User: The target is a toxin from Tenacibaculum: MSKLNYQLRKEAQFDLEDIFDYSQDNFGLDIAIKYLNELENTFFNLCEYPHIGKDRSEIKFVVYSFVHKEHLILNKITETKIDILRVLHQSRDLPRFIKYL
The starting antibody Fv, numbered sequentially along each chain, is: VH: DVQLQESGPSLVKPSQTLSLTCSVTGDGRALLGQSWIRKFPGNRLEYMGYVNYFGELEYNPSLKSRISITRDTSKNQYYLDLNSVTTEDTATYYCANYLRGYWGQGTLVTVSA VL: DIVLTQSPATLSVTPGNSVSLSCRASQSVSNYLHWYQQKSHESPRLLIKAASKRASGIPSRFSGSGSGTDFTLSINSVETEDFGMYFCQQFDYNHETFGGGTKLEIK

Here is the predicted structure of the unmutated complex.
Amino acid sequence: MSKLNYQLRKEAQFDLEDIFDYSQDNFGLDIAIKYLNELENTFFNLCEYPHIGKDRSEIKFVVYSFVHKEHLILNKITETKIDILRVLHQSRDLPRFIKYL
Amino acid sequence: DVQLQESGPSLVKPSQTLSLTCSVTGDGRALLGQSWIRKFPGNRLEYMGYVNYFGELEYNPSLKSRISITRDTSKNQYYLDLNSVTTEDTATYYCANYLRGYWGQGTLVTVSA
Amino acid sequence: DIVLTQSPATLSVTPGNSVSLSCRASQSVSNYLHWYQQKSHESPRLLIKAASKRASGIPSRFSGSGSGTDFTLSINSVETEDFGMYFCQQFDYNHETFGGGTKLEIK
Repeated sequence: MSKLNYQLRKEAQFDLEDIFDYSQDNFGLDIAIKYLNELENTFFNLCEYPHIGKDRSEIKFVVYSFVHKEHLILNKITETKIDILRVLHQSRDLPRFIKYL
Repeated sequence: DVQLQESGPSLVKPSQTLSLTCSVTGDGRALLGQSWIRKFPGNRLEYMGYVNYFGELEYNPSLKSRISITRDTSKNQYYLDLNSVTTEDTATYYCANYLRGYWGQGTLVTVSA
Repeated sequence: DIVLTQSPATLSVTPGNSVSLSCRASQSVSNYLHWYQQKSHESPRLLIKAASKRASGIPSRFSGSGSGTDFTLSINSVETEDFGMYFCQQFDYNHETFGGGTKLEIK
């Protein structure tokens, strides 16, 4: 039985660890934990409503982006799951960065 | 900082289940995910599996039929169960956060009749 | 699975000389490769992150290079404390794999 409708790529795991470190160092442990939980809730929302993300197919096929606060979630949608590719600070130059996914 | 410590039996009989605990202390960075890795006699390392903060699991396909990794976030503990062990499962078992390079000291488990 | 092949299996060196250790992947792992050192009776120690970035506290005589399928760990002017096992680890795919290791020993 599947427990989750999303899957994190290893690169997204690294991104989340960096976000956690930044948040803990600047805002403390409680805020860092809260932000991780908010990000997971956002992943669940993408699972429920896959097309609320922005379609980025003008740059690369089957890539979507969705903003949560200061971060941009990049994902793919398959028939069975949401594949979370990256979680990046939204100041990045997204079109150039997506080319390397 | 973060400290990882493995605990459990050092001797297990064939056909039994090997159960180990990884206790994590230190800051909250250890809550982001832990791997179980074992080192066989002869220095070969084998990734066994991973569980992240959200409870997502990944198992080495070679072990998938007999491995279970679980966690108790309220205790900051991670658990490994390996069913139906044989003498070929004799190894030093580590818990590790491979993304940060944090490893426990390892615990030698011998499987012997 | 992505197979990591390390060579040589054993490398004998006189302290003060330099060495290079090879790790080759069966398919591209980009730069998602770590290098570890493990001495007898110790836990693995992370040396190089992401193919080329030295981990905190690692002496500058250690360096990593490569990307894709071919990776090299270089140790300039080997010291007696450097003897032990060296492993590469990939983490670009769905699960980690390790190389078979290179034993660095005194000549």
All structures and binding outcomes here are computed, not measured.

The first step is VL F91Y. Phe91 rests against the toxin's Phe14. What happens?

Advisor: The modelled interface is about as good as before. Tyr91 keeps the Phe14 contact, so the added hydroxyl seems tolerated but unhelpful. The starting design stays.

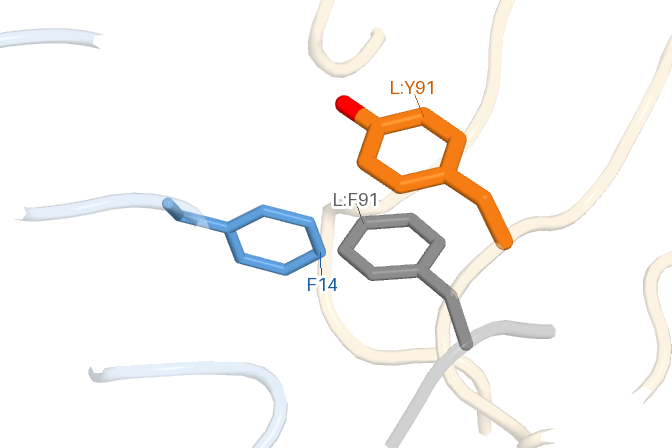
VL F91Y beside the toxin's Phe14, with the old side chain gray, the new one orange and toxin residues blue. Each close-up shows one of several predicted models, with close polar atoms joined by dashes; the text goes by what most predictions agree on, which may be fewer bonds.

User: What about VH Y50F/N52D? Tyr50 hydrogen-bonds to the toxin's Gln13, while Asn52 grazes its Leu8 and Gln13.

Advisor: This is expected to reduce affinity sharply. No reliable binding arrangement emerges, so the cause is uncertain: it could be the missing hydroxyl, the new charge near a hydrophobic residue, or both.

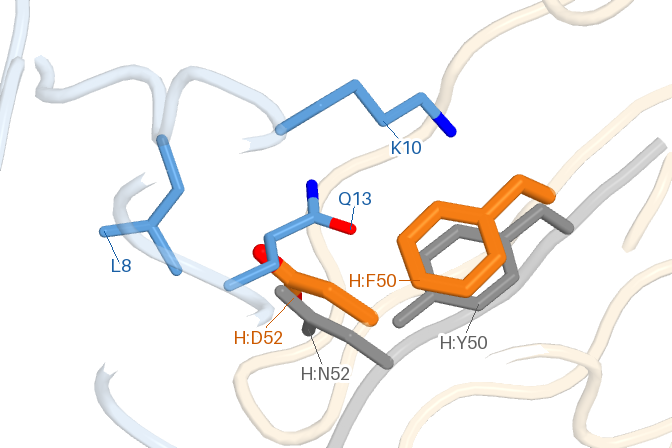
VH Y50F/N52D with the toxin's Leu8, Lys10 and Gln13.

User: And VL S30Y/N94Y? Ser30 has no consistent partner, and Asn94 only brushes the toxin's Gln7 and Lys10.

Advisor: Predicted affinity is essentially unchanged, and the pair is set aside. VL Tyr30 reaches the toxin's Tyr100 and VL Tyr94 skims Lys10, but two VH arginines each lose a contact, perhaps offsetting any gain.

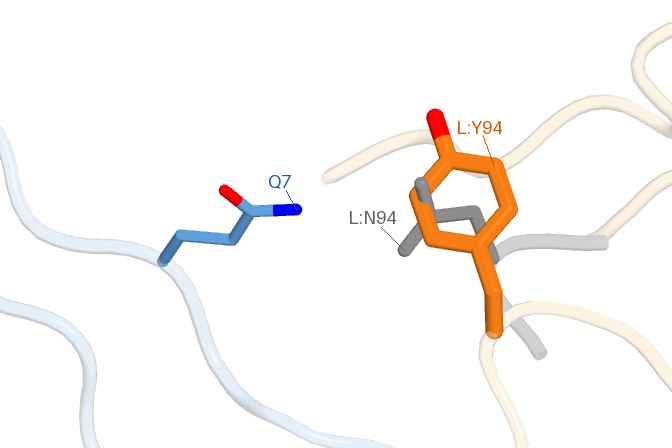
VL N94Y near the toxin's Gln7.

User: Next is VH Y53G/R100G. Tyr53 touches the toxin's Leu36 and hydrogen-bonds to Asn37. Arg100 forms salt bridges with its Glu17 and Asp21 and bonds to the Glu17 backbone.

Advisor: The modelled interface deteriorates severely, and the antibody cannot be placed with confidence. The glycines remove two interacting side chains and may loosen both loops, though their shares cannot be separated.

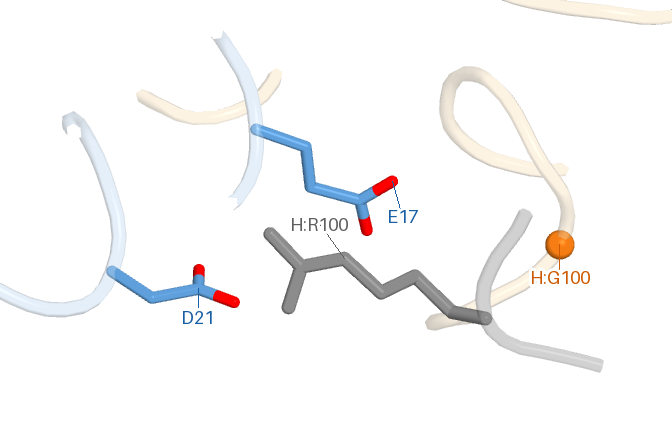
VH R100G with the toxin's Glu17 and Asp21.

User: What does VH L32G with VL Y93R do? Leu32 lies against the toxin's Glu17 and Phe20; Tyr93 hardly reaches its Lys10.

Advisor: A large loss of affinity is expected, again without a dependable model of the complex. Glycine may leave a gap over Phe20, and arginine may be repelled by Lys10.

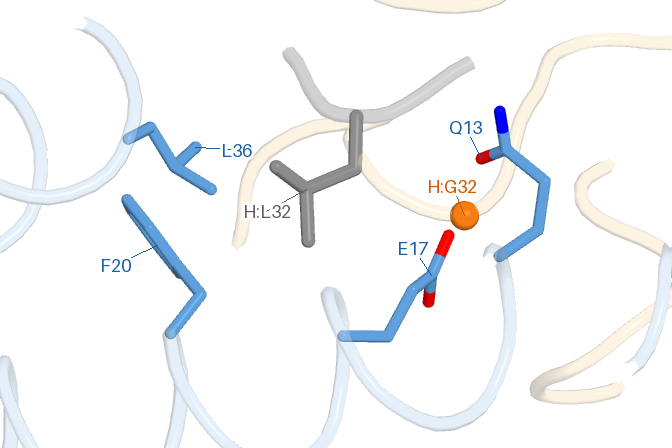
VH L32G, overlaid on the earlier design's pose, with the toxin's Gln13, Glu17, Phe20 and Leu36.

User: How about VH Y53F alone? Tyr53 has that contact with the toxin's Leu36 and the hydrogen bond to Asn37.

Advisor: This replacement is expected to enhance affinity greatly, giving the best design so far. VH Phe53 gives up Asn37 and nestles among the toxin's Phe20, Ile33 and Leu36. Without a hydroxyl needing a polar partner, the ring can probably settle further into this hydrophobic patch. Hydrogen bonds also appear from VH Asp27 and the Gly28 backbone to the toxin's Gln24, and from VH Glu56 to its Tyr6.

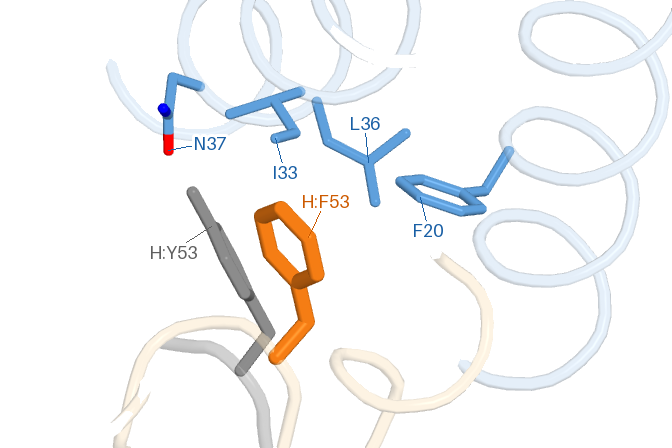
VH Y53F with the toxin's Phe20, Ile33, Leu36 and Asn37.

User: From there, what about VH D27E/R29L? Asp27 bonds to the toxin's Gln24, and Arg29 pairs with its Asp21 and Asp25.

Advisor: The modelled interface deteriorates. VH Glu27 holds Gln24 through its backbone, but VH Leu29 finds no lasting partner and the Gly28 bond disappears. Losing a positive charge beside two aspartates is a plausible cause, though it is not isolated.

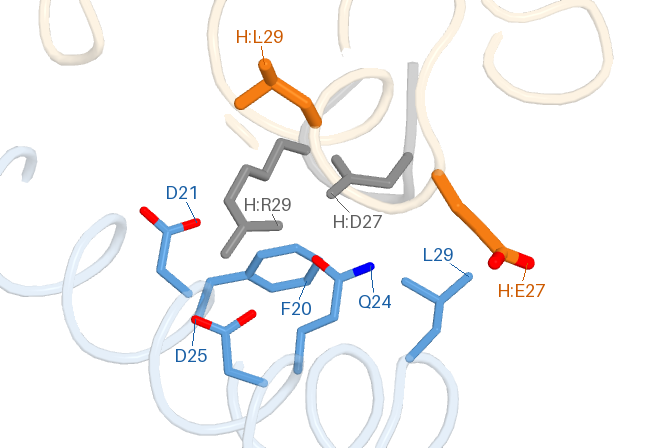
VH D27E/R29L with the toxin's Phe20, Asp21, Gln24, Asp25 and Leu29.

User: And VL Y93L? In the best design so far, Tyr93 leans on the toxin's Arg9.

Advisor: No real change in affinity is expected, so it is not adopted. Leu93 also meets Arg9, suggesting that this contact needs no aromatic ring.

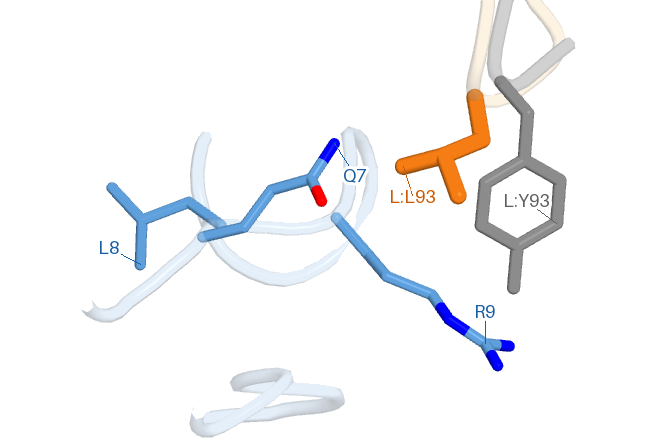
VL Y93L with the toxin's Gln7, Leu8 and Arg9.

User: Consider VH L31Q/L32S. Leu31 contacts the toxin's Ile33, and Leu32 covers its Glu17 and Phe20.

Advisor: These replacements are expected to reduce affinity. VH Gln31 still reaches Ile33, but Ser32 loses Phe20 and scarcely meets Glu17. VH Tyr50 also loses its bond to the toxin's Gln13. Polar side chains probably cover this hydrophobic surface less well.

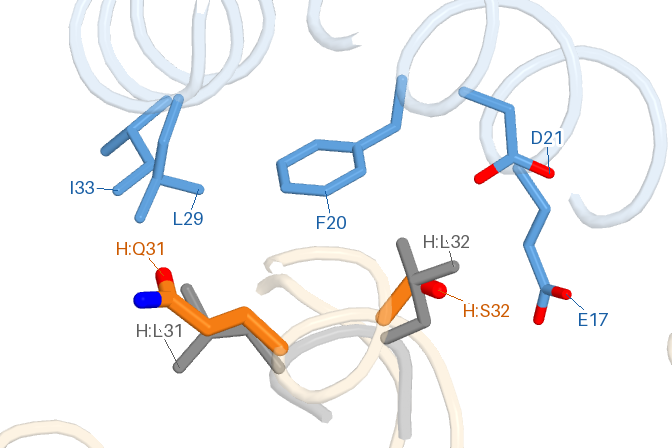
VH L31Q/L32S with the toxin's Glu17, Phe20, Asp21, Leu29 and Ile33.

User: What of VH N52A/F54H? Asn52 lightly touches the toxin's Leu8 and Gln13. Phe54 sits among its Leu8, Leu16, Leu36 and Glu40.

Advisor: The modelled interface deteriorates drastically, leaving no trustworthy pose. Histidine is smaller and more polar than phenylalanine and may suit the leucine pocket poorly, but Ala52 could contribute too.

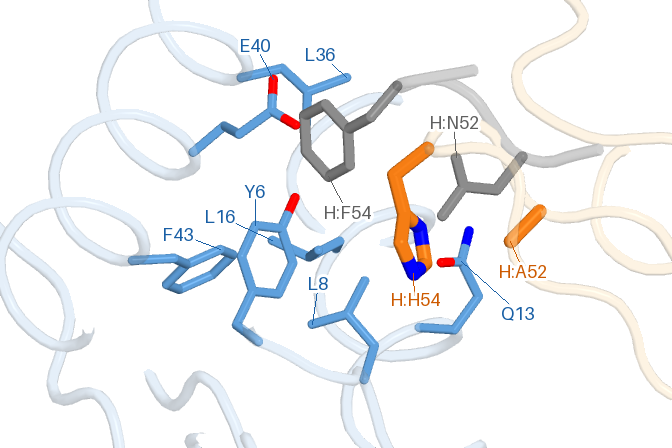
VH N52A/F54H with the toxin's Tyr6, Leu8, Gln13, Leu16, Leu36, Glu40 and Phe43.

User: Now VH D27L with VL E96K. Asp27 bonds to the toxin's Gln24, and Glu96 forms a salt bridge with its Lys10.

Advisor: Predicted affinity falls steeply, and the binding geometry is unresolved. Leucine's side chain cannot hydrogen-bond, and lysine would turn attraction to Lys10 into repulsion. Either could be responsible.

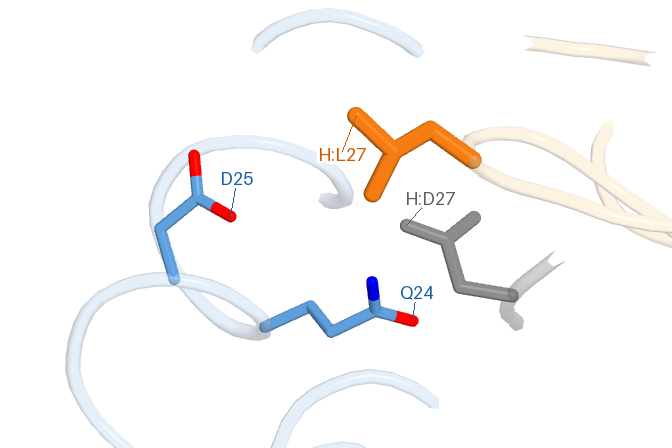
VH D27L, overlaid on the earlier design's pose, with the toxin's Gln24 and Asp25.

User: What happens with VH D27P/Y50E? Asp27 and Tyr50 hydrogen-bond to the toxin's Gln24 and Gln13, respectively.

Advisor: The pair is expected to reduce affinity substantially. VH Glu50 gains a salt bridge with the toxin's Lys10, but VH Tyr98 loses its bond to that lysine. VH Pro27 only grazes Gln24, the Gly28 bond goes, and Phe53 leaves the toxin's Ile33. Proline may distort the loop, so this says little about an acid at position 50.

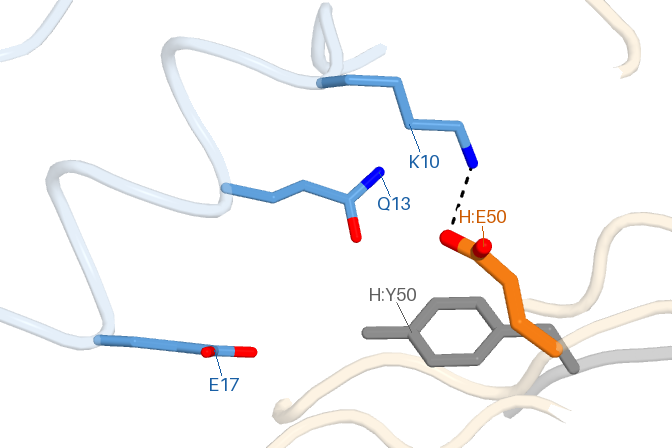
VH Y50E with the toxin's Lys10, Gln13 and Glu17.

User: And VH D27T/F53Y? Asp27 holds the toxin's Gln24, while Phe53 fits against its Phe20, Ile33 and Leu36.

Advisor: Here the modelled interface deteriorates markedly. VH Thr27 makes no stable contact, and Tyr53 returns to the toxin's Asn37, keeping Leu36 but leaving Phe20 and Ile33. This undoes the earlier gain at position 53, which probably explains much of the loss.

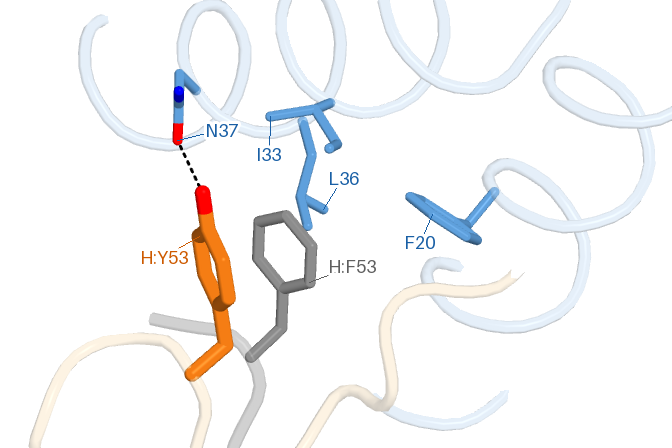
VH F53Y with the toxin's Phe20, Ile33, Leu36 and Asn37.

User: What about VL Y32R/Y93L? Tyr32 rests on the toxin's Glu11, and Tyr93 on its Arg9.

Advisor: Together they are expected to enhance affinity, and both enter the best design so far. VL Arg32 forms a salt bridge with Glu11 and bonds to the backbone of the toxin's Tyr100, apparently outweighing its closeness to the positive Arg9. VL Leu93 keeps the Arg9 contact. Since Y93L alone is neutral, the arginine likely supplies the gain.

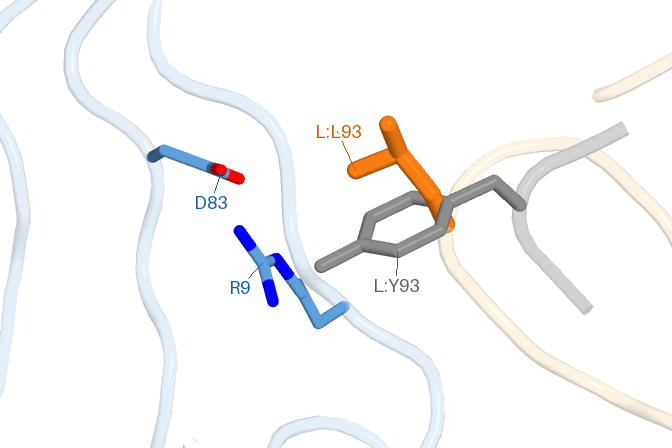
VL Y93L with the toxin's Arg9 and Asp83.

User: Next is VH Y50D/L99Y. Tyr50 now bonds to the toxin's Gln13 and Glu17, while Leu99 just brushes its Phe14 and Glu17.

Advisor: The modelled interface improves, and both replacements are carried forward. VH Asp50 forms a salt bridge with the toxin's Lys10. VH Tyr99 lies against its Phe14 and Asp18 and hydrogen-bonds to the latter. Either charge pairing or the larger ring could drive the gain; Glu50 makes the same bridge in a much poorer design, so the bridge guarantees nothing.

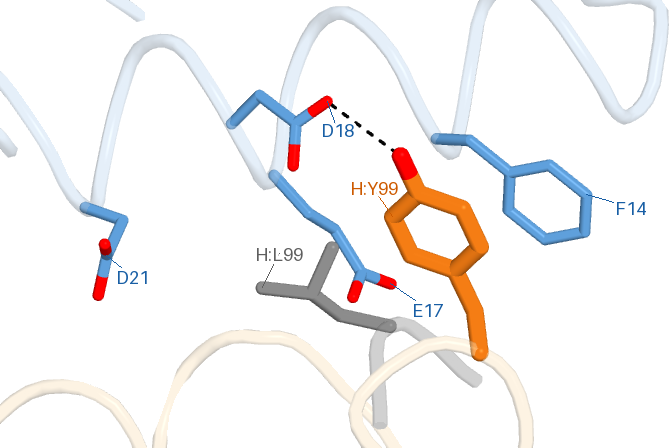
VH L99Y with the toxin's Phe14, Glu17, Asp18 and Asp21.

User: How does VH E58I/N97V fare? Glu58 pairs with the toxin's Lys10, and Asn97 hydrogen-bonds to its Glu17.

Advisor: It is expected to reduce affinity considerably. VH Ile58 only skims Lys10 and Gln13, and Val97 has no regular partner. Hydrocarbon side chains cannot replace either polar interaction, which likely leaves the toxin's charges less well satisfied.

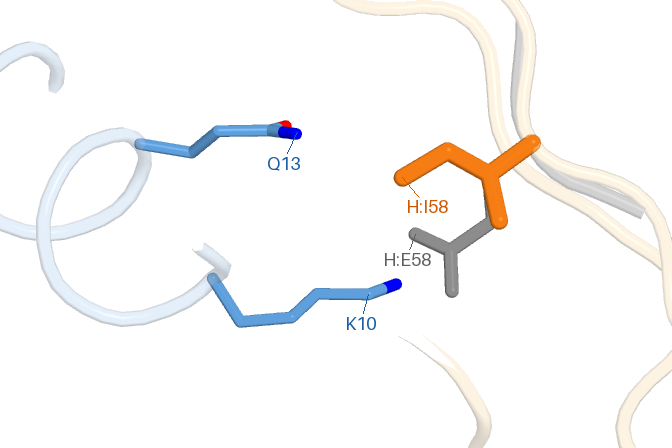
VH E58I with the toxin's Lys10 and Gln13.

User: And VH E56Y/R100I? Glu56 touches and bonds to the toxin's Tyr6 but lies near its similarly charged Glu40. Arg100 now bridges to its Asp18 and Asp21.

Advisor: The modelled interface holds level, so the pair is not kept. VH Tyr56 spreads across the toxin's Tyr6, Gln7, Leu8 and Gln13, bonding to the Leu8 backbone. VH Ile100 touches Glu17 but forfeits both salt bridges. A gain and a loss may be cancelling.

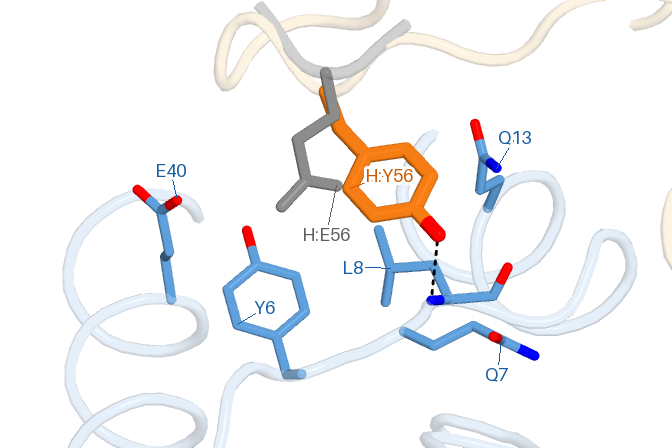
VH E56Y with the toxin's Tyr6, Gln7, Leu8, Gln13 and Glu40.

User: What about VH E56S/Y98M? Glu56 has those same neighbors, and Tyr98 sits against the toxin's Phe14.

Advisor: Affinity is expected to stay about the same, and neither is adopted. VH Ser56 scarcely meets the toxin's Tyr6, and Met98 makes no persistent contact. Relief from Glu40 repulsion may compensate, but the contacts do not clearly explain the result.

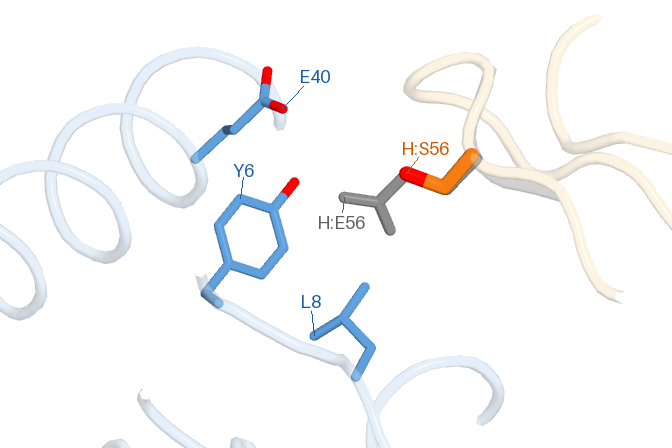
VH E56S with the toxin's Tyr6, Leu8 and Glu40.

User: Which design is best overall, and what does this target want from a binder?

Advisor: The best carries VH Y50D/Y53F/L99Y and VL Y32R/Y93L. It has a confidently modelled interface and is expected to enhance affinity greatly over the start.

Its sequence is: VH: DVQLQESGPSLVKPSQTLSLTCSVTGDGRALLGQSWIRKFPGNRLEYMGDVNFFGELEYNPSLKSRISITRDTSKNQYYLDLNSVTTEDTATYYCANYYRGYWGQGTLVTVSA VL: DIVLTQSPATLSVTPGNSVSLSCRASQSVSNRLHWYQQKSHESPRLLIKAASKRASGIPSRFSGSGSGTDFTLSINSVETEDFGMYFCQQFDLNHETFGGGTKLEIK

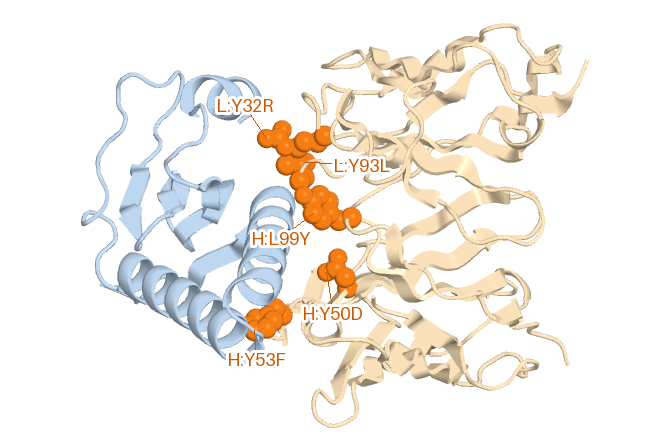
The whole final complex, with the toxin pale blue, the antibody pale orange and side chains that differ from the start as orange spheres.

The predictions favor a hydrophobic core of VH Phe53, Phe54, Leu31 and Leu32 against the toxin's Leu8, Leu16, Phe20, Ile33 and Leu36. The clearest preference is for phenylalanine over tyrosine at VH 53.

Around that core, they favor complementary charges: VH Asp50, VH Glu58 and VL Glu96 around the toxin's Lys10, VL Arg32 at its Glu11, and VH Arg29 and Arg100 along its Asp18, Asp21 and Asp25. Hydrogen bonds from VH Asp27, Asn97 and Tyr99 reach the toxin's Gln24, Glu17 and Asp18, respectively, with Tyr99 also covering Phe14. Most of this evidence comes from paired replacements, so individual contributions are less certain.

VH 56 and 98 and VL 91 and 93 appear to tolerate some change. The predictions argue against shrinking the core side chains or making them polar, disturbing the loop at VH 27 to 29, and removing or reversing the negative charges facing the toxin's Lys10.